The target is a cyclophilin-like fold protein from an uncultured Cohaesibacter species.

Target sequence: MANETRITLTVRDAVINAVLDDSSTSGDLLSRLPLTLDLQGYEFDFCGVMPVALAYDESEATVGWKDGDIAFGPGANWFTILYGGQEQSGSSGPLVKFGRITDPLSRLDQLPRSISVTINRAD

Starting binder sequence: MSEKFRKAVEEAIKENREEVLEILRERYEEFKENFPKLKGFTLKIGGEEFEVSPLDVEGALYLYEQ

The two are predicted to dock like this:
């Protein structure tokens, strides 16, 4: 089991718990916290654009995801929370999965379609 | 991407429908330039309309490259 770093995703008054792995991508994101991103909700994900590219190992950009994954998309600097579609994820392009939501994913269903998320370390 | 959208894209690839590829490329660039103002796209393939996300468009482009 790798060391995981606890983070929070805060949307207005909702606080959603997540963890990041110990990859270089995770370390880069952590070094930039606190960070606020605008995300748009779609059928399978909340997606937004990072203001700068995150570091990543090319071998970690892989096809497929599990519901709950937090990922970086190098093609357009996507930051995405993948809350659905894992059974269809094999036909999507590669993403760097570097974290996951640890709360029930149904909490994401309660959010508006356009959100401003503040990402920070949890203690 | 949804199974219905994926199948529509795969059929477009098989039929060499270059207009679909051009639309996908245009929408991908448009979305990258206009995020977060664009909330998604409606794409028409074979007379059927699909509501797609940026990741769906990127995935479709990935399929064209295979």
């Amino acid at each position: 089991m790798a060391n995981e770093t606890r983070i929070t995703l805060t949307v207005r008054d909702a606080v959603i718990n997540a963890v990041l792995d110990d990859s270089s991508t995770s370390g880069d994101l952590l070094s930039r916290l606190p960070l606020t991103l605008d995300l748009q909700g779609y059928e399978f994900d909340f997606c937004g654009v990072m203001p700068v590219a995150l570091a990543y190992d090319e071998s970690e950009a892989t096809v497929g995801w599990k519901d709950g994954d937090i990922a970086f998309g190098p093609g357009a600097n996507w930051f995405t929370i993948l809350y659905g579609g894992q059974e269809q994820s094999g036909s999507s392009g590669p993403l760097v999965k570097f974290g996951r939501i640890t709360d029930p994913l149904s909490r994401l269903d309660q959010l508006p379609r356009s959100i401003s998320v503040t990402i920070n370390r949890a203690d | 991407m949804s199974e219905k959208f994926r199948k529509a894209v795969e059929e477009a690839i098989k039929e060499n429908r270059e207009e679909v590829l051009e639309i996908l490329r245009e929408r991908y660039e448009e979305f990258k330039e206009n995020f977060p103002k664009l909330k998604g796209f409606t794409l028409k393939i074979g007379g059927e309309e699909f509501e797609v996300s940026p990741l769906d468009v990127e995935g479709a482009l990935y399929l064209y490259e295979q």

All structures and outcomes described here are computational predictions of the binding interface, not measurements.

## Variant 1: position 31

The edit is phenylalanine 31 to methionine, in the binder's second helix, where the ring only grazes target Tyr42. Modelled with the target, the variant is seemingly a stronger binder than the starting design and becomes the template for further edits.

Met31 makes no steady target contact, so the benefit is probably indirect: a flexible side chain may let its neighbours settle. Binder Tyr28 gains a hydrogen bond to target Trp78, and binder Phe35 packs against the same ring. Binder Lys39 also bonds to target Ser114.

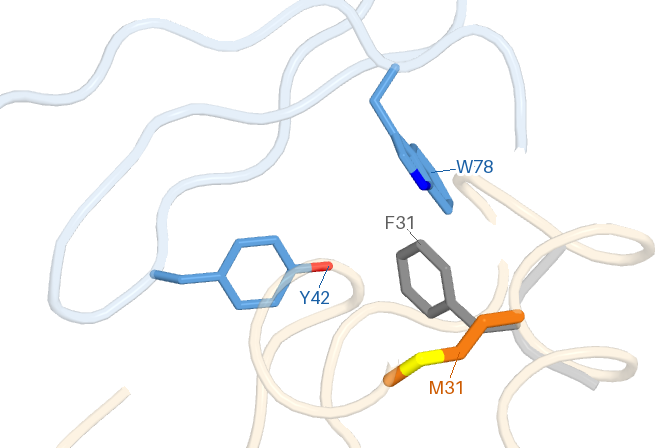
Phenylalanine 31 to methionine near target Tyr42 and Trp78, with the old side chain gray, the new one orange and target residues blue. The close-ups each come from a single predicted structure, whose polar contacts are dashed; a bond that most other predictions lack is treated as absent in the text.

## Variant 2: positions 35 and 55

The edits are phenylalanine 35 to tyrosine and leucine 55 to isoleucine. Phe35, in a loop, lies against target Gln40, Tyr42, Cys47, Gly48, Val49 and Trp78; Leu55, in the third helix, touches target Trp78, Thr80 and Leu95. The resulting binder is predicted to be tighter than the template, and both edits are kept.

Tyr35 retains most of the ring's packing and adds hydrogen bonds to target Tyr42 and the Cys47 backbone. Ile55 extends its packing to target Cys47, and binder Ser53 bonds to target Asp45. The added hydroxyl is a plausible cause, although neither edit is tested alone.

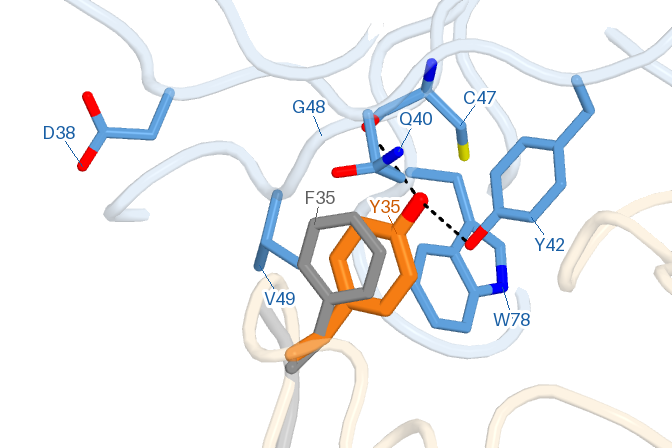
Phenylalanine 35 to tyrosine among target Gln40, Tyr42, Cys47, Gly48, Val49 and Trp78.

## Variant 3: positions 2 and 40

Two loop residues change: serine 2 to threonine and glycine 40 to serine. Ser2 brushes target Glu43 and Phe44, while Gly40 has no steady contact. The effect on predicted binding is a large reduction, and the template stands.

Thr2 packs against target Glu43 and Phe44, and Ser40 just reaches target Arg113. Binder Tyr35, however, loses its hydrogen bond and packing with target Tyr42, which may outweigh the new contacts.

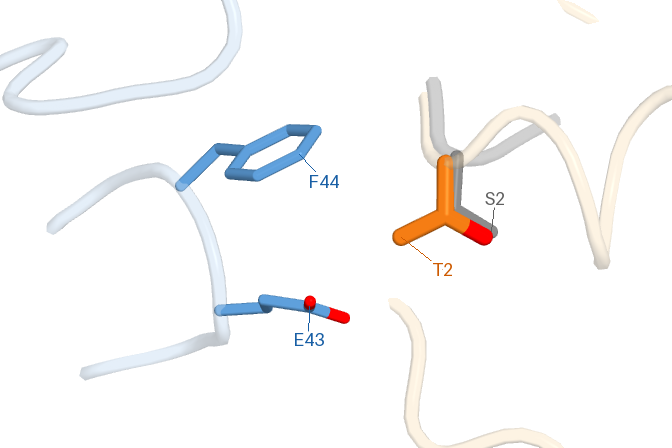
Serine 2 to threonine beside target Glu43 and Phe44.

## Variant 4: positions 40 and 41

This variant combines glycine 40 to serine with phenylalanine 41 to lysine, at loop positions without steady target contacts. In the modelled complex it appears to be a stronger binder, and it becomes the template.

Neither new side chain engages the target. Instead, binder Met1 gains backbone hydrogen bonds to target Gln88 and Ser91 and packs on Ser91, while binder Lys32 and Ile55 leave target Trp78. The more polar loop may shift the binder's seating. The result also points to Thr2 as the likelier liability in variant 3.

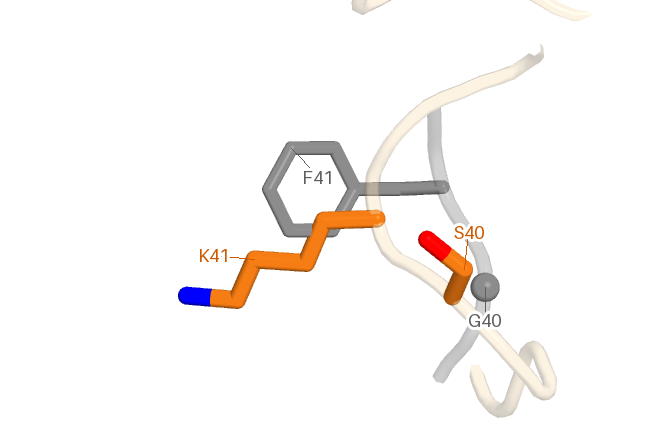
Phenylalanine 41 to lysine and glycine 40 to serine, with no target residue close enough to draw.

## Variant 5: positions 1 and 56

The edits are methionine 1 to valine and aspartate 56 to valine. Met1 bonds through its backbone to target Gln88, Ser91 and Ser92; Asp56, in the third helix, hydrogen-bonds to target Ser92. This binder is predicted to be looser than the template and is set aside.

Val1 moves to target Glu43, and Val56 has no steady contact. Binder Ile55 also loses target Trp65, and binder Leu63 loses target Ser91. A weakened hold on the target's Gln88–Ser92 stretch may be responsible.

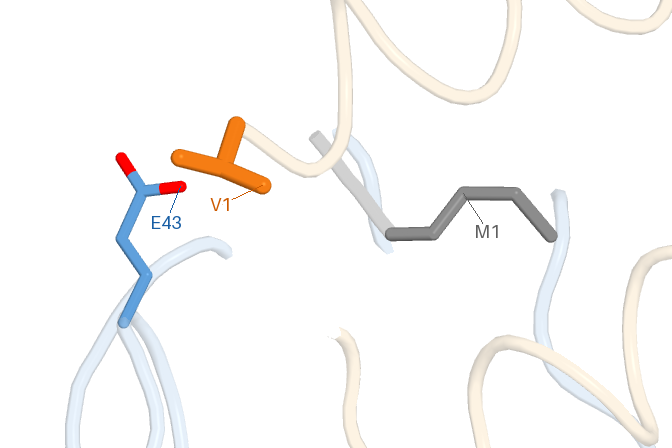
Methionine 1 to valine near target Glu43, with the old binder laid onto the new pose.

## Variant 6: positions 3 and 53

The edits are glutamate 3 to arginine, in the first helix, and serine 53 to valine, in a loop. Glu3 contacts target Gln88, while Ser53 rests on target Tyr42 and hydrogen-bonds to Asp45. Predicted binding falls sharply, and both edits are dropped.

The variant cannot be placed reliably on the target. Valine lacks a hydroxyl to offer target Asp45, and arginine reverses a charge, so either could be at fault.

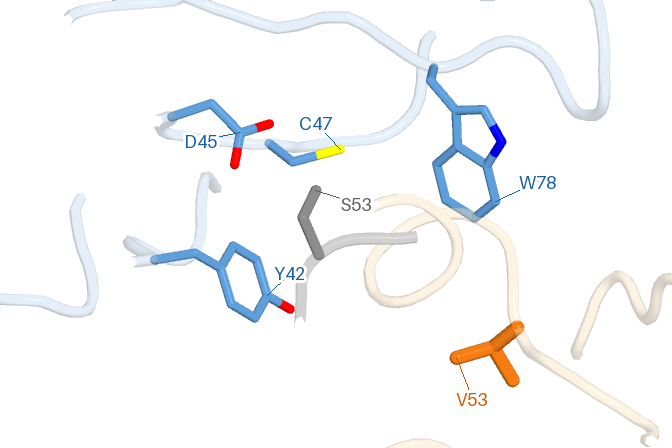
Serine 53 to valine, laid onto the earlier pose, with target Tyr42, Asp45, Cys47 and Trp78.

## Variant 7: positions 28 and 56

Here the edits are tyrosine 28 to tryptophan and aspartate 56 to serine. Tyr28, in the second helix, packs on and hydrogen-bonds to target Trp78; Asp56 bonds to target Ser92. The modelled variant is seemingly a weaker binder and is not kept.

Trp28 packs against target Gly75 and Trp78 without the hydrogen bond, and Ser56 makes no steady contact. Binder Ile55 also loses its backbone bond to target Gly93. Extra ring surface apparently does not repay the lost polar contacts.

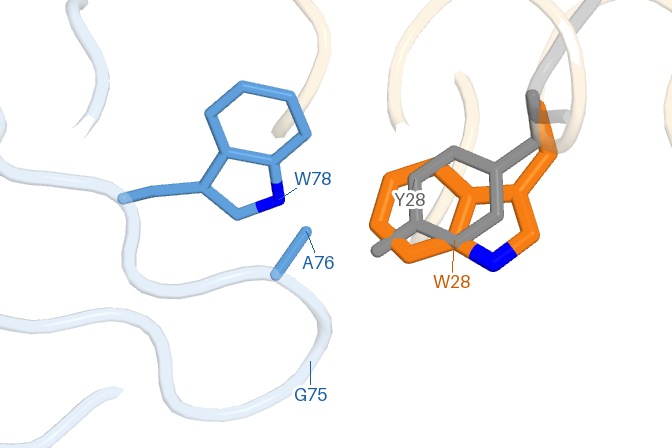
Tyrosine 28 to tryptophan beside target Gly75, Ala76 and Trp78.

## Variant 8: position 56

The single edit is aspartate 56 to alanine, replacing the side chain that bonds to target Ser92. The resulting binder is predicted to be about as tight as the template, which stays in place.

Ala56 packs on target Phe44, as do binder Ser53 and Ile55, while binder Met1 loses its contacts with target Gln88 and Ser91. The new packing may offset these losses. The Asp56 hydrogen bond thus seems dispensable, which casts suspicion on the partner edits in variants 5 and 7 without clearing valine or serine at 56.

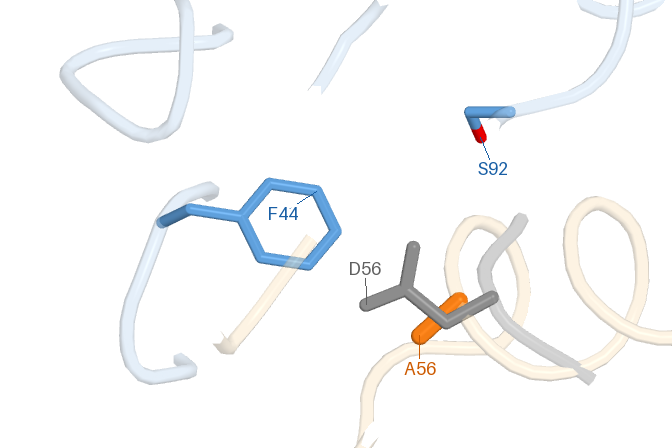
Aspartate 56 to alanine with target Phe44 and Ser92.

## Variant 9: positions 2 and 32

The edits are serine 2 to aspartate and lysine 32 to leucine. Ser2 lightly touches target Glu43, Phe44 and Gln88, and Lys32, in the second helix, rests on target Ala76. The computed effect on binding is a reduction, so the template is unchanged.

Leu32 adds packing on target Trp78, but Asp2 puts a negative charge near target Glu43, and binder Glu58 loses target Gly93. Repulsion may contribute, though the uncharged Thr2 also belongs to a losing variant.

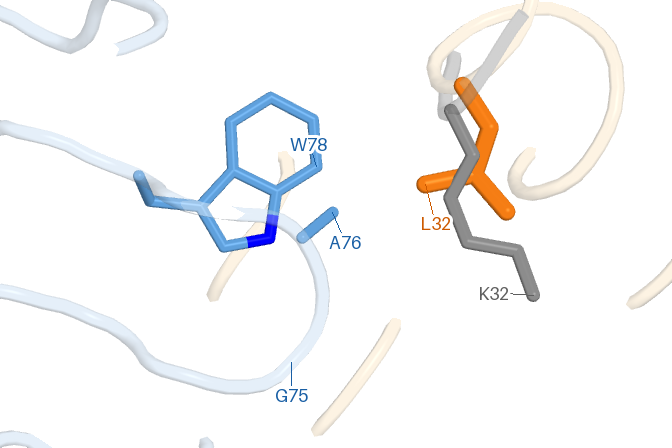
Lysine 32 to leucine near target Gly75, Ala76 and Trp78.

## Variant 10: positions 35 and 38

This variant carries tyrosine 35 to serine and leucine 38 to isoleucine, both in a loop. Tyr35 packs broadly and bonds to target Tyr42 and Cys47, whereas Leu38 has no steady contact. The model indicates a much weaker binder, which is discarded.

Neither new residue holds the target, and binder Pro36 loses target Gln40. Removal of the ring is the likely cause, since serine keeps a hydroxyl but has neither the reach nor the surface of tyrosine.

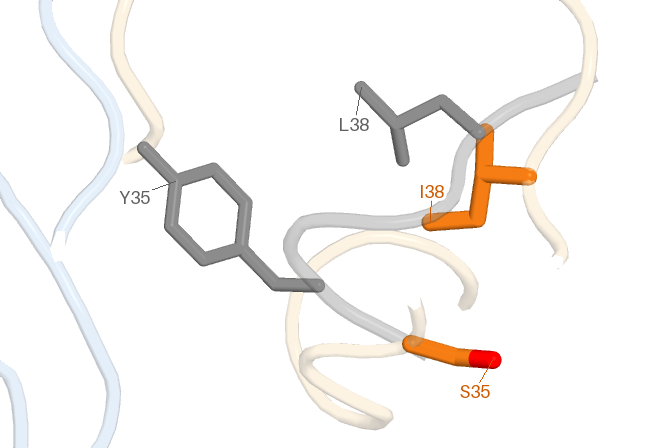
Tyrosine 35 to serine and leucine 38 to isoleucine, with the old binder laid onto the new pose and no target residue close enough to draw.

## Variant 11: positions 1 and 56

The edits are methionine 1 to isoleucine and aspartate 56 to valine. Both original residues bond to target Ser92, and Met1 also holds target Gln88 and Ser91. The binder is expected to be looser than the template and is not carried forward.

Ile1 only skims target Glu43, and Val56 only skims target Ser91. As in variant 5, the binder's contacts from Ile55 to target Trp65 and from Leu63 to target Ser91 disappear. Both variants share Val56, so the loss cannot be assigned to position 1 alone.

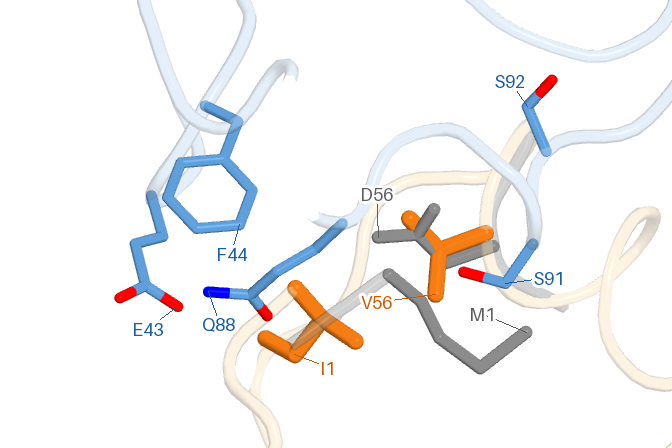
Methionine 1 to isoleucine and aspartate 56 to valine, with target Glu43, Phe44, Gln88, Ser91 and Ser92.

## Variant 12: positions 52 and 58

The edits are valine 52 to isoleucine and glutamate 58 to tyrosine. Val52, in a loop, grazes target Tyr42, and Glu58, in the third helix, packs on target Gly93. Predicted binding drops steeply, and the template stands.

Ile52 remains peripheral. Tyr58 packs against target Trp78, Gly93, Pro94 and Leu95 and bonds to the Pro94 backbone, yet binder Met1 loses target Gln88 and Ser91. The local contacts do not explain the decline; the larger residue may unsettle the overall fit.

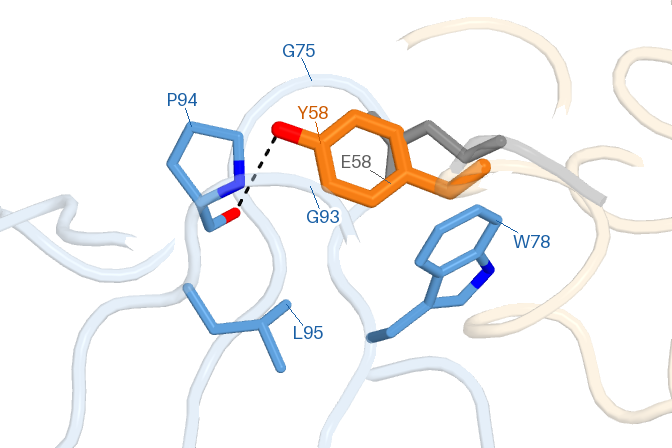
Glutamate 58 to tyrosine with target Gly75, Trp78, Gly93, Pro94 and Leu95.

## Variant 13: position 2

The edit is serine 2 to isoleucine, where serine makes only glancing contact with target Glu43, Phe44 and Gln88. In the model the variant appears to be a far weaker binder, and it is dropped.

Ile2 packs on target Phe44 and bonds through its backbone to Glu43. Binder Met1 also turns to target Glu43, leaving Gln88 and Ser91. As with threonine and aspartate, a side chain larger than serine seems to suit this position poorly.

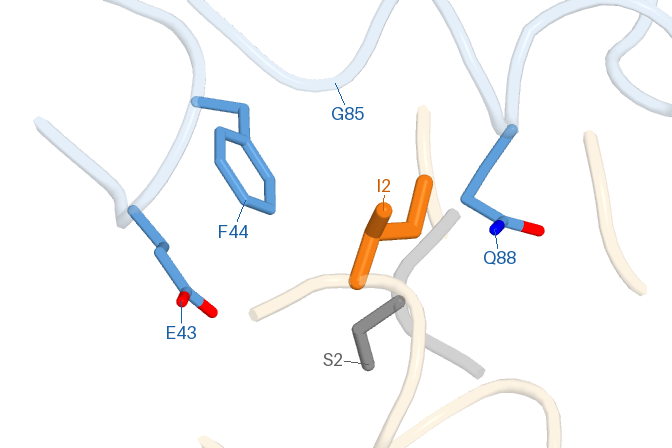
Serine 2 to isoleucine among target Glu43, Phe44, Gly85 and Gln88.

## Variant 14: positions 2 and 6

The edits are serine 2 to proline and arginine 6 to proline. Ser2 lies lightly against target Glu43, Phe44 and Gln88, and Arg6, in the first helix, brushes target Ser91. The predicted binder is much looser than the template and is set aside.

No reliable binding arrangement emerges. Proline restricts the backbone and lacks an amide hydrogen, so these edits may distort the first helix and the segment leading into it.

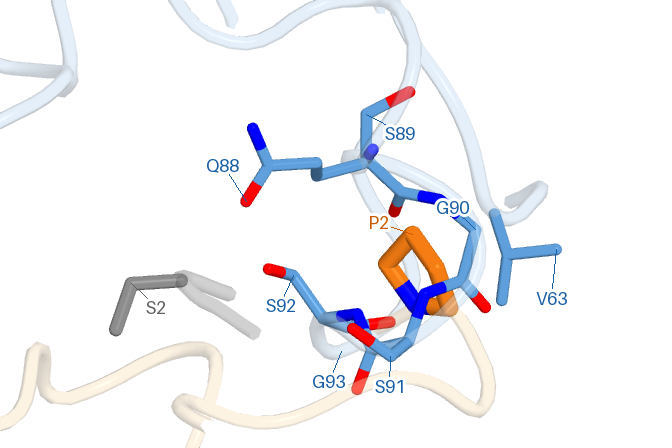
Serine 2 to proline, laid onto the earlier pose, with target Val63 and Gln88 through Gly93.

## Variant 15: position 58

The edit is glutamate 58 to arginine, at the residue resting on target Gly93. The effect on computed binding is a large reduction, and glutamate is retained.

The model finds no dependable placement for this binder. Charge reversal may matter, but a poor fit for larger side chains would also account for the result with Tyr58.

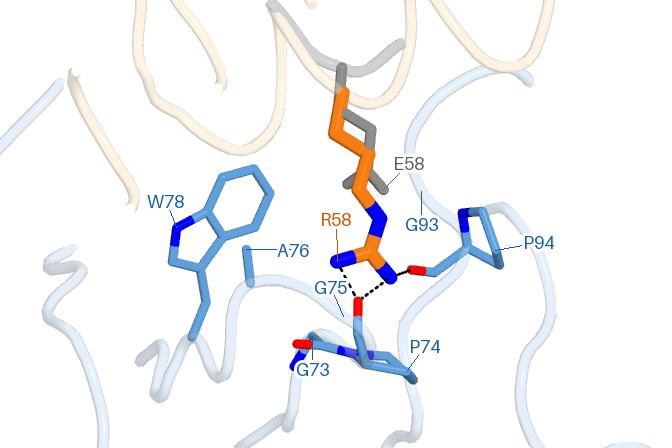
Glutamate 58 to arginine near target Gly75, Ala76, Trp78, Gly93 and Pro94.

## Variant 16: position 54

The edit is proline 54 to asparagine, at the start of the third helix, where proline packs on target Tyr42, Cys47 and Trp78. The modelled variant is seemingly a much weaker binder and is not kept.

Its position on the target is uncertain. Proline probably supplies both a rigid helix start and a compact nonpolar surface for these aromatic residues, and asparagine offers neither.

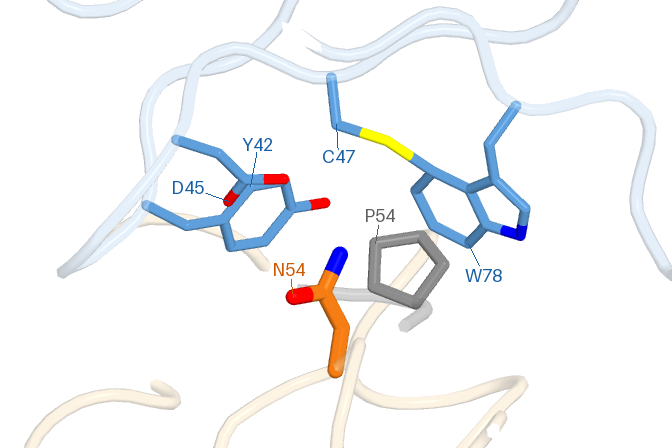
Proline 54 to asparagine with target Tyr42, Asp45, Cys47 and Trp78.

## Variant 17: positions 56 and 58

The edits are aspartate 56 to threonine and glutamate 58 to tryptophan, replacing residues that contact target Ser92 and Gly93, respectively. The result is predicted to bind far more loosely than the template, which stays.

Thr56 makes no steady contact, while Trp58 covers target Gly93, Pro94 and Leu95. Binder Met1 loses target Ser91, and binder Glu3 loses its bond to target Gln88. Bulk at 58 is again a plausible cause, though Thr56 may contribute.

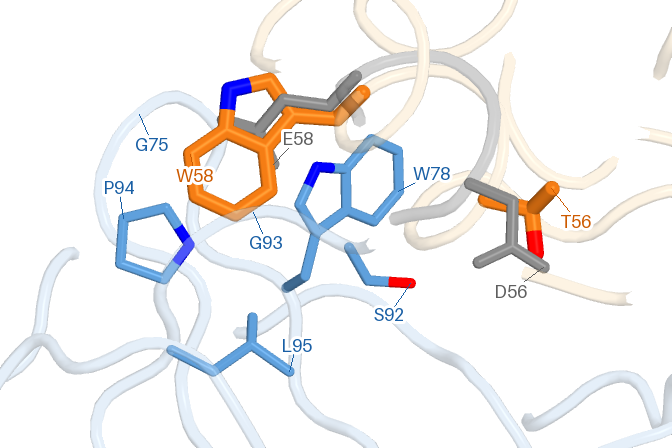
Glutamate 58 to tryptophan and aspartate 56 to threonine, with target Gly75, Trp78 and Ser92 through Leu95.

## Variant 18: positions 1 and 51

The edits are methionine 1 to serine and glutamate 51 to glutamine. Met1 holds target Gln88, Ser91 and Ser92, while Glu51, in a loop, grazes target Tyr42. Predicted binding is greatly reduced, and neither edit is kept.

Gln51 remains marginal, and Ser1 merely brushes target Glu43. The hydrogen bonds from binder Glu3, Ile55 and Asp56 to target Gln88, Gly93 and Ser92, respectively, are lost. Like valine and isoleucine, serine may fail to hold the binder's first residue in place, though none is tested alone.

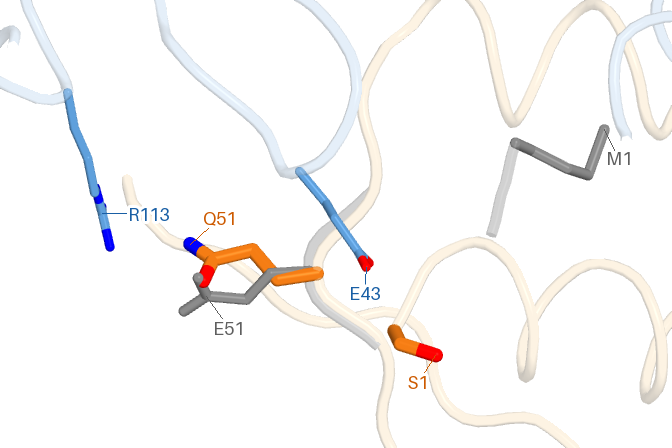
Methionine 1 to serine and glutamate 51 to glutamine, with target Glu43 and Arg113 and the old binder laid onto the new pose.

## The best design

Variant 4 is the best overall, carrying Met31, Tyr35, Ser40, Lys41 and Ile55. Its interface is modelled with confidence, and its predicted binding is far better than that of the starting design.

Final binder sequence: MSEKFRKAVEEAIKENREEVLEILRERYEEMKENYPKLKSKTLKIGGEEFEVSPIDVEGALYLYEQ

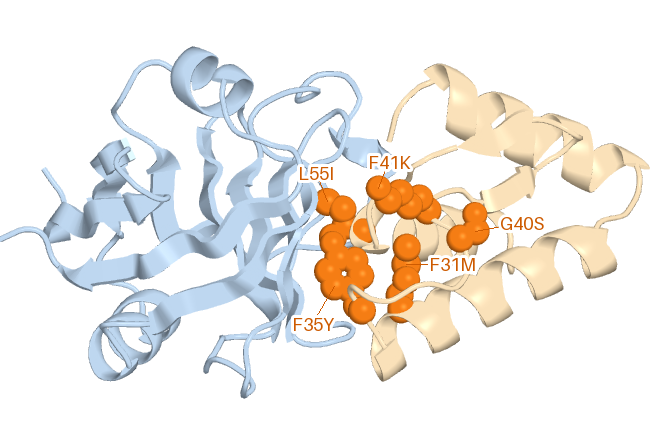
The final complex, with the target pale blue, the binder pale orange and side chains that differ from the start as orange spheres.

## What the target wants

At the target patch formed by Tyr42, Cys47 and Trp78, the predictions favor rings supported by hydrogen bonds. On the binder, this means tyrosines at 28 and 35, proline at 54, and a small hydroxyl side chain at 53 for target Asp45. The evidence is most direct for Pro54, because the others change only in paired edits.

Along the target's Gln88–Leu95 stretch, the predictions favor backbone hydrogen bonds and modest packing, supplied by binder Met1, Glu3, Ile55, Glu58 and Leu63. Methionine is the preferred residue at 1, and a branched hydrophobic side chain suits 55. Position 56 accepts aspartate or alanine. Away from direct contact, the predictions favor methionine at 31 and the polar pair Ser40 and Lys41.

The changes to avoid on the binder are replacing the small Ser2, enlarging Glu58, removing the ring at 35 or 54, and introducing prolines at the start of the chain. Added local contact is a poor guide, since Ile2, Tyr58 and Trp58 all touch more of the target in variants predicted to bind much more weakly.